Q: The target is the transcriptional regulator WhiB, from Actinomycetota: MSQSWRLQAACRGLDPSIFYPSSDAEEDAEPAKAVCEQCPIRQACLEHALTRREKDGIWGGATEKERRRIIRQRRRTA

The starting minibinder is: MSRRRRAEIPMMKMNAFAMAHFMEQNGGSPRAERLFEEAYELGKELLRRAAAAEEEEEEEESEEDARLFREMLRRHRELERLAEEAARRLQ

Here is the predicted structure of the unmutated complex.
């Protein structure tokens, strides 16, 4: 039985709209953040989105706005 | 492109990342990496096209959009097959 990679991605099988909400309101992102908090690859997922400069969706529990802020903060301290 | 499809594509990109990450953690696979990159780029192009169509208020899903999505889905399914195969070898 294959279960290893499916167990790594907590978002698998969930409604896609959870991770692509219609607004940037924090309450619209809360369901995705709750799921990502339990994801064993959350940090890797976030780092990927930061590296690729993802513009759509909530990756690793972070909205696009939050990811832009992280990138700016890292450039200041690098 | 429908609103549901627009949410589906980012989810597929996230799942493709998870599969590629798994493959990298378990020995790596040039084929899996290529499948991931191709699916990822197709997803980007689909989202770019959806944003442009929304701006012009185009409601019709074009044959090209459908073709690009099938190409993305094909690569996604093959990557999934490779990840499942690799997972079985580890057991």
């Amino acid at each position: 039985m294959s279960q290893s990679w499916r167990l790594q991605a907590a978002c698998r099988g969930l409604d896609p709209s959870i991770f692509y909400p219609s607004s940037d309101a924090e309450e619209d992102a809360e369901p995705a953040k709750a799921v990502c908090e339990q994801c064993p690859i959350r940090q890797a997922c976030l780092e990927h989105a930061l590296t690729r400069r993802e513009k759509d969706g909530i990756w690793g529990g972070a909205t696009e706005k939050e990811r832009r802020r992280i990138i700016r903060q890292r450039r200041r301290t690098a | 492109m429908s609103r549901r499809r627009r949410a589906e594509i980012p989810m597929m990109k996230m799942n493709a990342f998870a599969m590629a990450h798994f493959m990298e953690q378990n020995g790596g696979s040039p084929r899996a990496e290529r499948l991931f990159e191709e699916a990822y780029e197709l997803g980007k192009e689909l989202l770019r096209r959806a944003a442009a169509a929304e701006e012009e208020e185009e409601e019709e899903e074009s044959e090209e959009d459908a073709r690009l999505f099938r190409e993305m889905l094909r690569r996604h399914r093959e990557l999934e097959r490779l990840a499942e195969e690799a997972a079985r070898r580890l057991q």

A: Every structure and binding outcome discussed here is a computational prediction, not a measurement.

Q: The first variant makes F22->Q and Q91->L in the binder. F22 rests against target W5, and Q91 grazes target Q3. Would this be a predicted gain or loss for binding?

A: A loss. Q22 touches target W5 and Q8, while L91 finds no steady partner. An amide may cover a tryptophan less well than a ring does, though either change could be responsible.

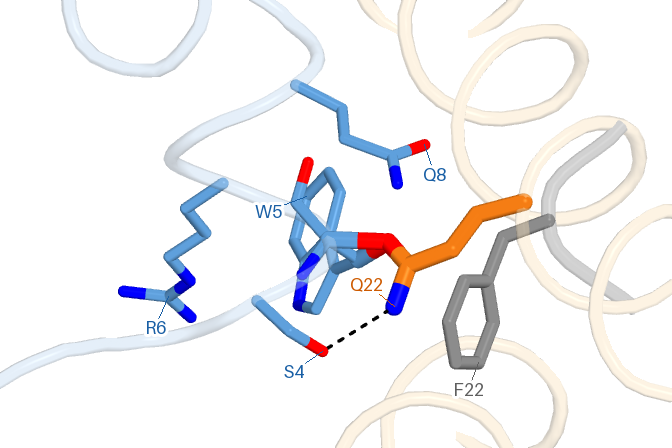
F22->Q beside target W5 and Q8, with the old side chain gray, the new one orange and target residues blue. The close-ups each come from a single predicted structure, whose polar contacts are dashed; the text follows the consensus of the predictions, so the two can differ.

Q: Next come N15->E, F22->W and E84->D. N15 brushes target W5, C11 and R12, F22 lies on W5, and E84 forms a salt bridge with R6. Will these let the binder engage more strongly?

A: Yes, far more strongly, by prediction, and this becomes the running best. W22 covers target S4 and W5, D84 keeps the bridge and hydrogen-bonds to W5, and E15 makes only light contact. Enclosing W5 more fully may help, but the three changes share the credit.

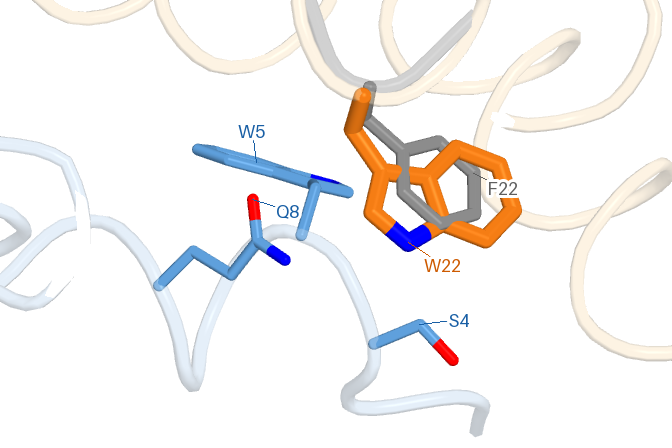
F22->W with target S4, W5 and Q8.

Q: E80 lies against target W5 and R6, pairing with R6's charge, and Q91 skims target S2. Do E80->D and Q91->E improve binding, or are they a liability?

A: A large predicted liability. D80 keeps the salt bridge but swaps its packing for a hydrogen bond to W5, and E91 has no lasting contact. Glutamate's extra length may matter.

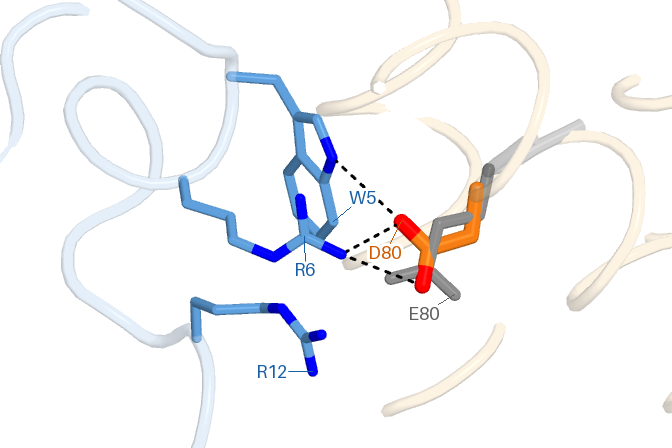
E80->D with target W5, R6 and R12.

Q: F17 sits against target A44, C45 and H48, and F36 against H48. Would you expect F17->K with F36->N to destabilise the complex?

A: Yes, it is likely severely destabilised. No reliable bound arrangement emerges. Replacing both rings with polar side chains probably strips this patch of its hydrophobic cover.

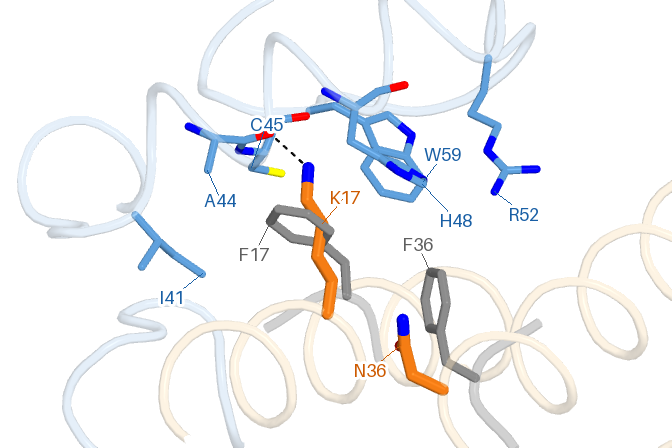
F17->K and F36->N near target A44, C45 and H48.

Q: K13 pairs with target E54 and leans on W59, D84 bonds to target W5 and R6, and A87 grazes S2 and S4. K13->W, D84->W and A87->L: keep or toss?

A: Toss; predicted binding is much worse, and the binder cannot be placed with confidence. Losing two salt bridges while adding bulk is a plausible cause.

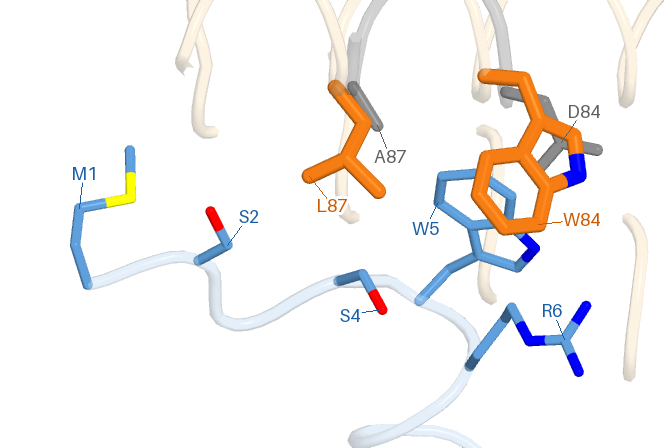
D84->W and A87->L near target S2, S4, W5 and R6.

Q: E15 lightly touches target W5, R12 and G13. Y40 lies on target R52 and E54, hydrogen-bonding to E54, and A83 brushes W5. Would E15->R, Y40->L and A83->I be a gain or a loss?

A: A predicted loss. R15 only grazes W5, L40 settles on target H48, and I83 meets W5. Positive charge near target R12, or lost polarity at 40, could outweigh the new packing.

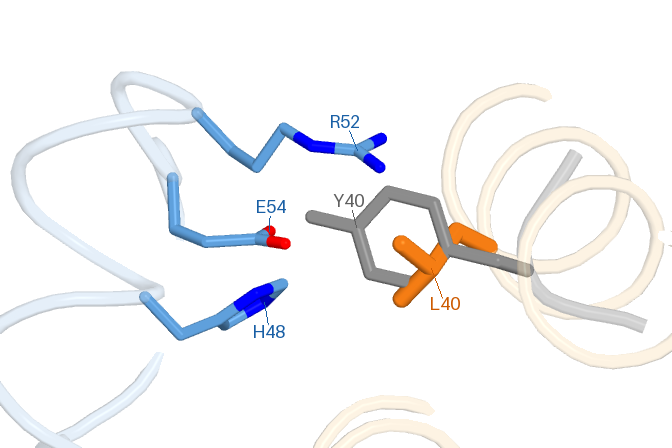
Y40->L with target H48, R52 and E54.

Q: E80 and D84 both contact target W5 and form salt bridges with R6. Will E80->R and D84->L strengthen engagement?

A: No, it is predicted to be far weaker. Both still touch W5, but the bridges vanish and R80 sits near target R6 and R12. Attraction has probably turned into repulsion.

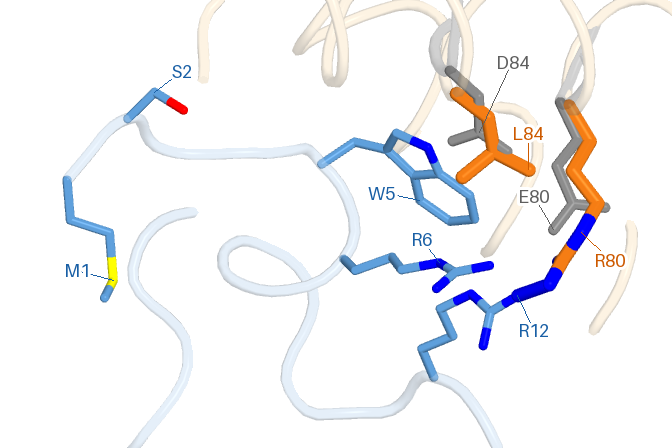
E80->R and D84->L with target W5, R6 and R12.

Q: Does E15->W alone, replacing those light touches on target W5, R12 and G13, improve binding or hinder it?

A: It hinders predicted binding, even though W15 lies on R12 and hydrogen-bonds to the backbone of target C11. An acid may suit the nearby arginine better than a bulky ring does.

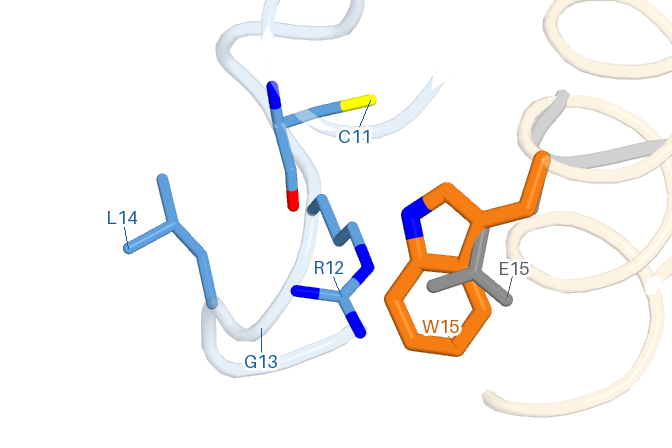
E15->W with target C11, R12 and G13.

Q: K13 contacts target E54 and W59, and H21 rests on target I41 and A44. Would you expect K13->Y with H21->L to destabilise the complex?

A: Yes, it is likely greatly destabilised. Y13 retains only W59 and L21 only I41, while binder M14 loses target F19 and G57. The changes may disturb how the first helix sits.

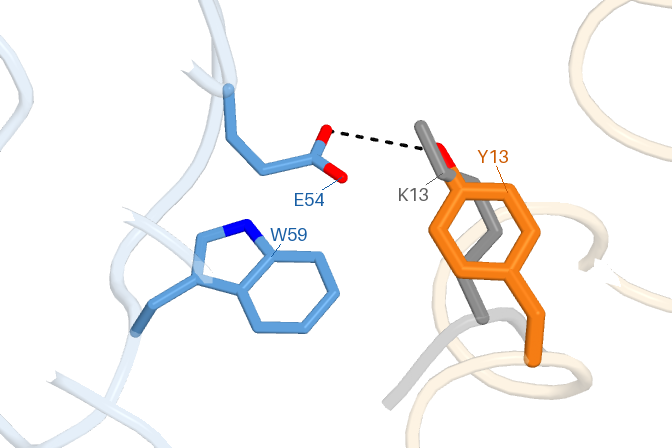
K13->Y with target E54 and W59.

Q: Neither M12 nor E24 touches the target steadily. M12->L and E24->R: keep or toss?

A: Keep; predicted binding improves, making this the running best. Neither new residue contacts the target steadily either. Binder Y40 gains a hydrogen bond to target H48 as F36 loses touch with it, but the contacts don't clearly explain the result.

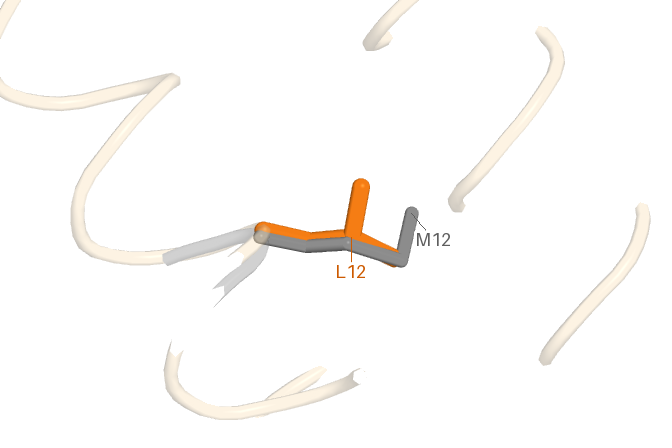
M12->L, with no target residue close enough to be drawn.

Q: K13 still bridges to target E54 and lies on W59. Would K13->E be a gain or a loss?

A: A predicted loss. E13 keeps W59 but puts a negative charge beside E54. Repulsion is the likely reason, even though binder K44 picks up a salt bridge to E54.

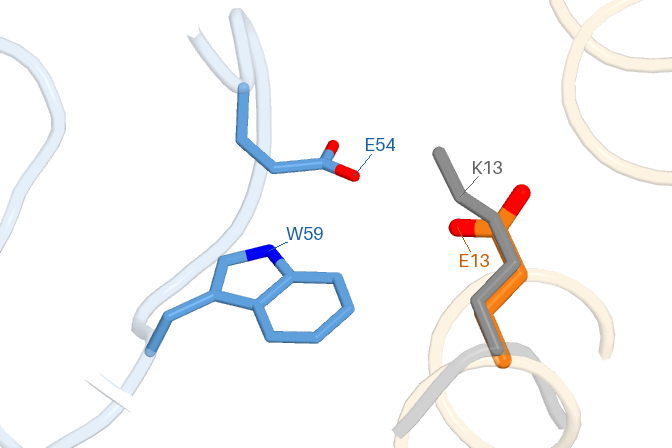
K13->E with target E54 and W59.

Q: P10 sits against target Y20. Will P10->V let the binder engage more strongly?

A: Yes, more strongly in the prediction, so it joins the running best. V10 keeps that contact, binder R3 and R6 now reach Y20 too, and R3 hydrogen-bonds to the backbone of target P21. Proline interrupts a helix's hydrogen bonding, so removing it may let the helix's start settle against the target.

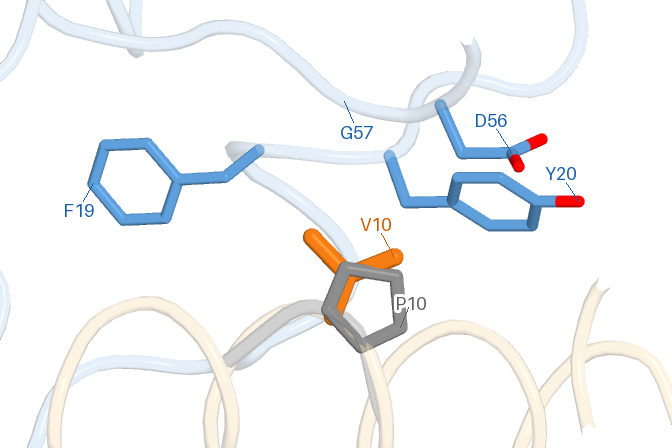
P10->V with target F19 and Y20.

Q: Y40 lies on target H48, R52 and E54, hydrogen-bonding to H48 and E54. Is Y40->Q an improvement or a liability?

A: Neither; it's predicted to be about neutral, and the running best stands. Q40 only skims those residues, while binder F36 returns to H48, perhaps compensating. Tyrosine's hydrogen bonds appear dispensable.

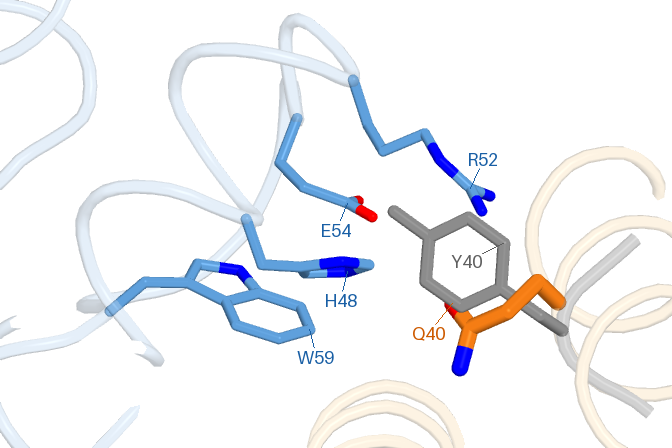
Y40->Q with target H48, R52 and E54.

Q: M11 covers target C11, P16 and F19, K13 contacts E54 and W59, and E15 now lies on W5 and pairs with R12. Would you expect M11->A, K13->N and E15->D to destabilise the complex?

A: No, stability likely stays about the same, and none is carried forward. A11 keeps only P16, N13 grazes W59, and D15 preserves the R12 bridge. Binder E80 also pairs with R12, possibly offsetting the losses.

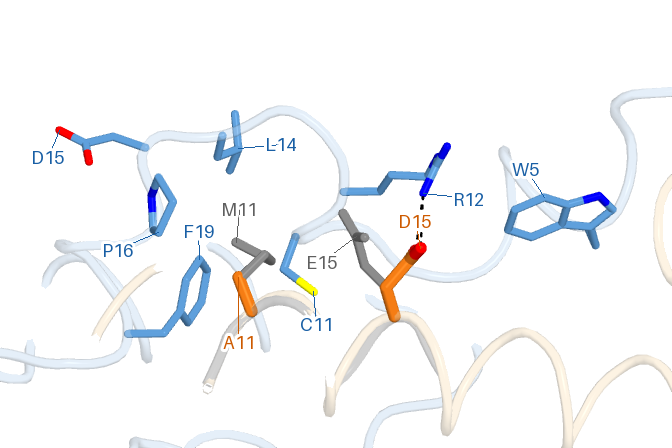
M11->A and E15->D with target C11, R12, P16 and F19.

Q: R3 contacts target Y20, P21 and S22, M14 lies on F19 and W59, and F17 on A44, C45 and H48. R3->S, M14->L and F17->Y: keep or toss?

A: Either; predicted binding is about unchanged, so the running best stays. S3 just brushes Y20, but L14 and Y17 preserve the packing, and Y17 hydrogen-bonds to A44's backbone. Similar hydrophobic shapes probably do the same job.

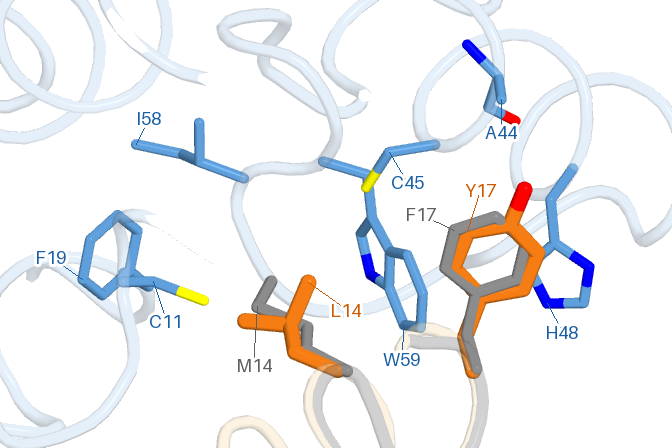
F17->Y and M14->L with target F19, A44, H48 and W59.

Q: A7 touches target P16 and Y20, F17 covers A44, C45 and H48, and E80 contacts W5 and R6. Would A7->L, F17->Q and E80->D be a gain or a loss?

A: A large predicted loss. L7 adds target S17, but binder R3 and R6 leave Y20. Q17 gives up A44 and C45, touching H48 and W59, and D80 again trades packing for a hydrogen bond. Crowding at 7, the missing ring and the shorter acid could each contribute.

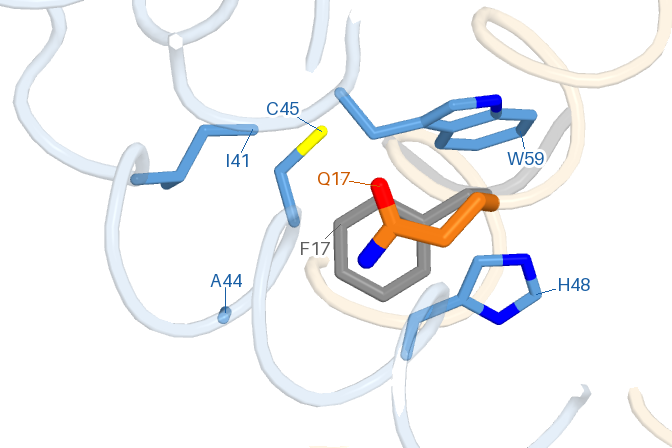
F17->Q with target A44, C45, H48 and W59.

Q: Which design is best overall?

A: The one carrying P10->V, M12->L, N15->E, F22->W, E24->R and E84->D. It is predicted to bind far better than the start, with a confidently modelled interface: MSRRRRAEIVMLKMEAFAMAHWMRQNGGSPRAERLFEEAYELGKELLRRAAAAEEEEEEEESEEDARLFREMLRRHRELERLADEAARRLQ

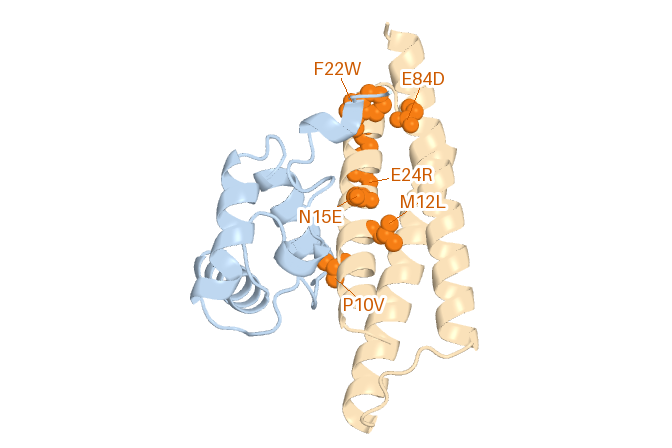
The final complex, target pale blue and binder pale orange, with side chains that differ from the start as orange spheres.

Q: What does this target want from a binder?

A: The predictions favor hydrophobic packing along the first helix, flanked by complementary charges. That means an aromatic ring at binder position 17 against target A44, C45 and H48, methionine or leucine at 14 against F19 and W59, and tryptophan at 22 over W5. Valine beats proline at 10, beside target Y20.

They also favor acids facing the target's arginines: glutamate at 80 and aspartate at 84 for R6, and either at 15 for R12. Lysine at 13 suits target E54, although asparagine is tolerated alongside other changes, and position 40 accepts tyrosine or glutamine.

Avoid an acid at 13 and tryptophan at 15. On the weaker evidence of combined changes, also avoid rings at 13, non-aromatic polar residues at 17, arginine at 15 or 80, aspartate at 80, and hydrophobic residues at 84.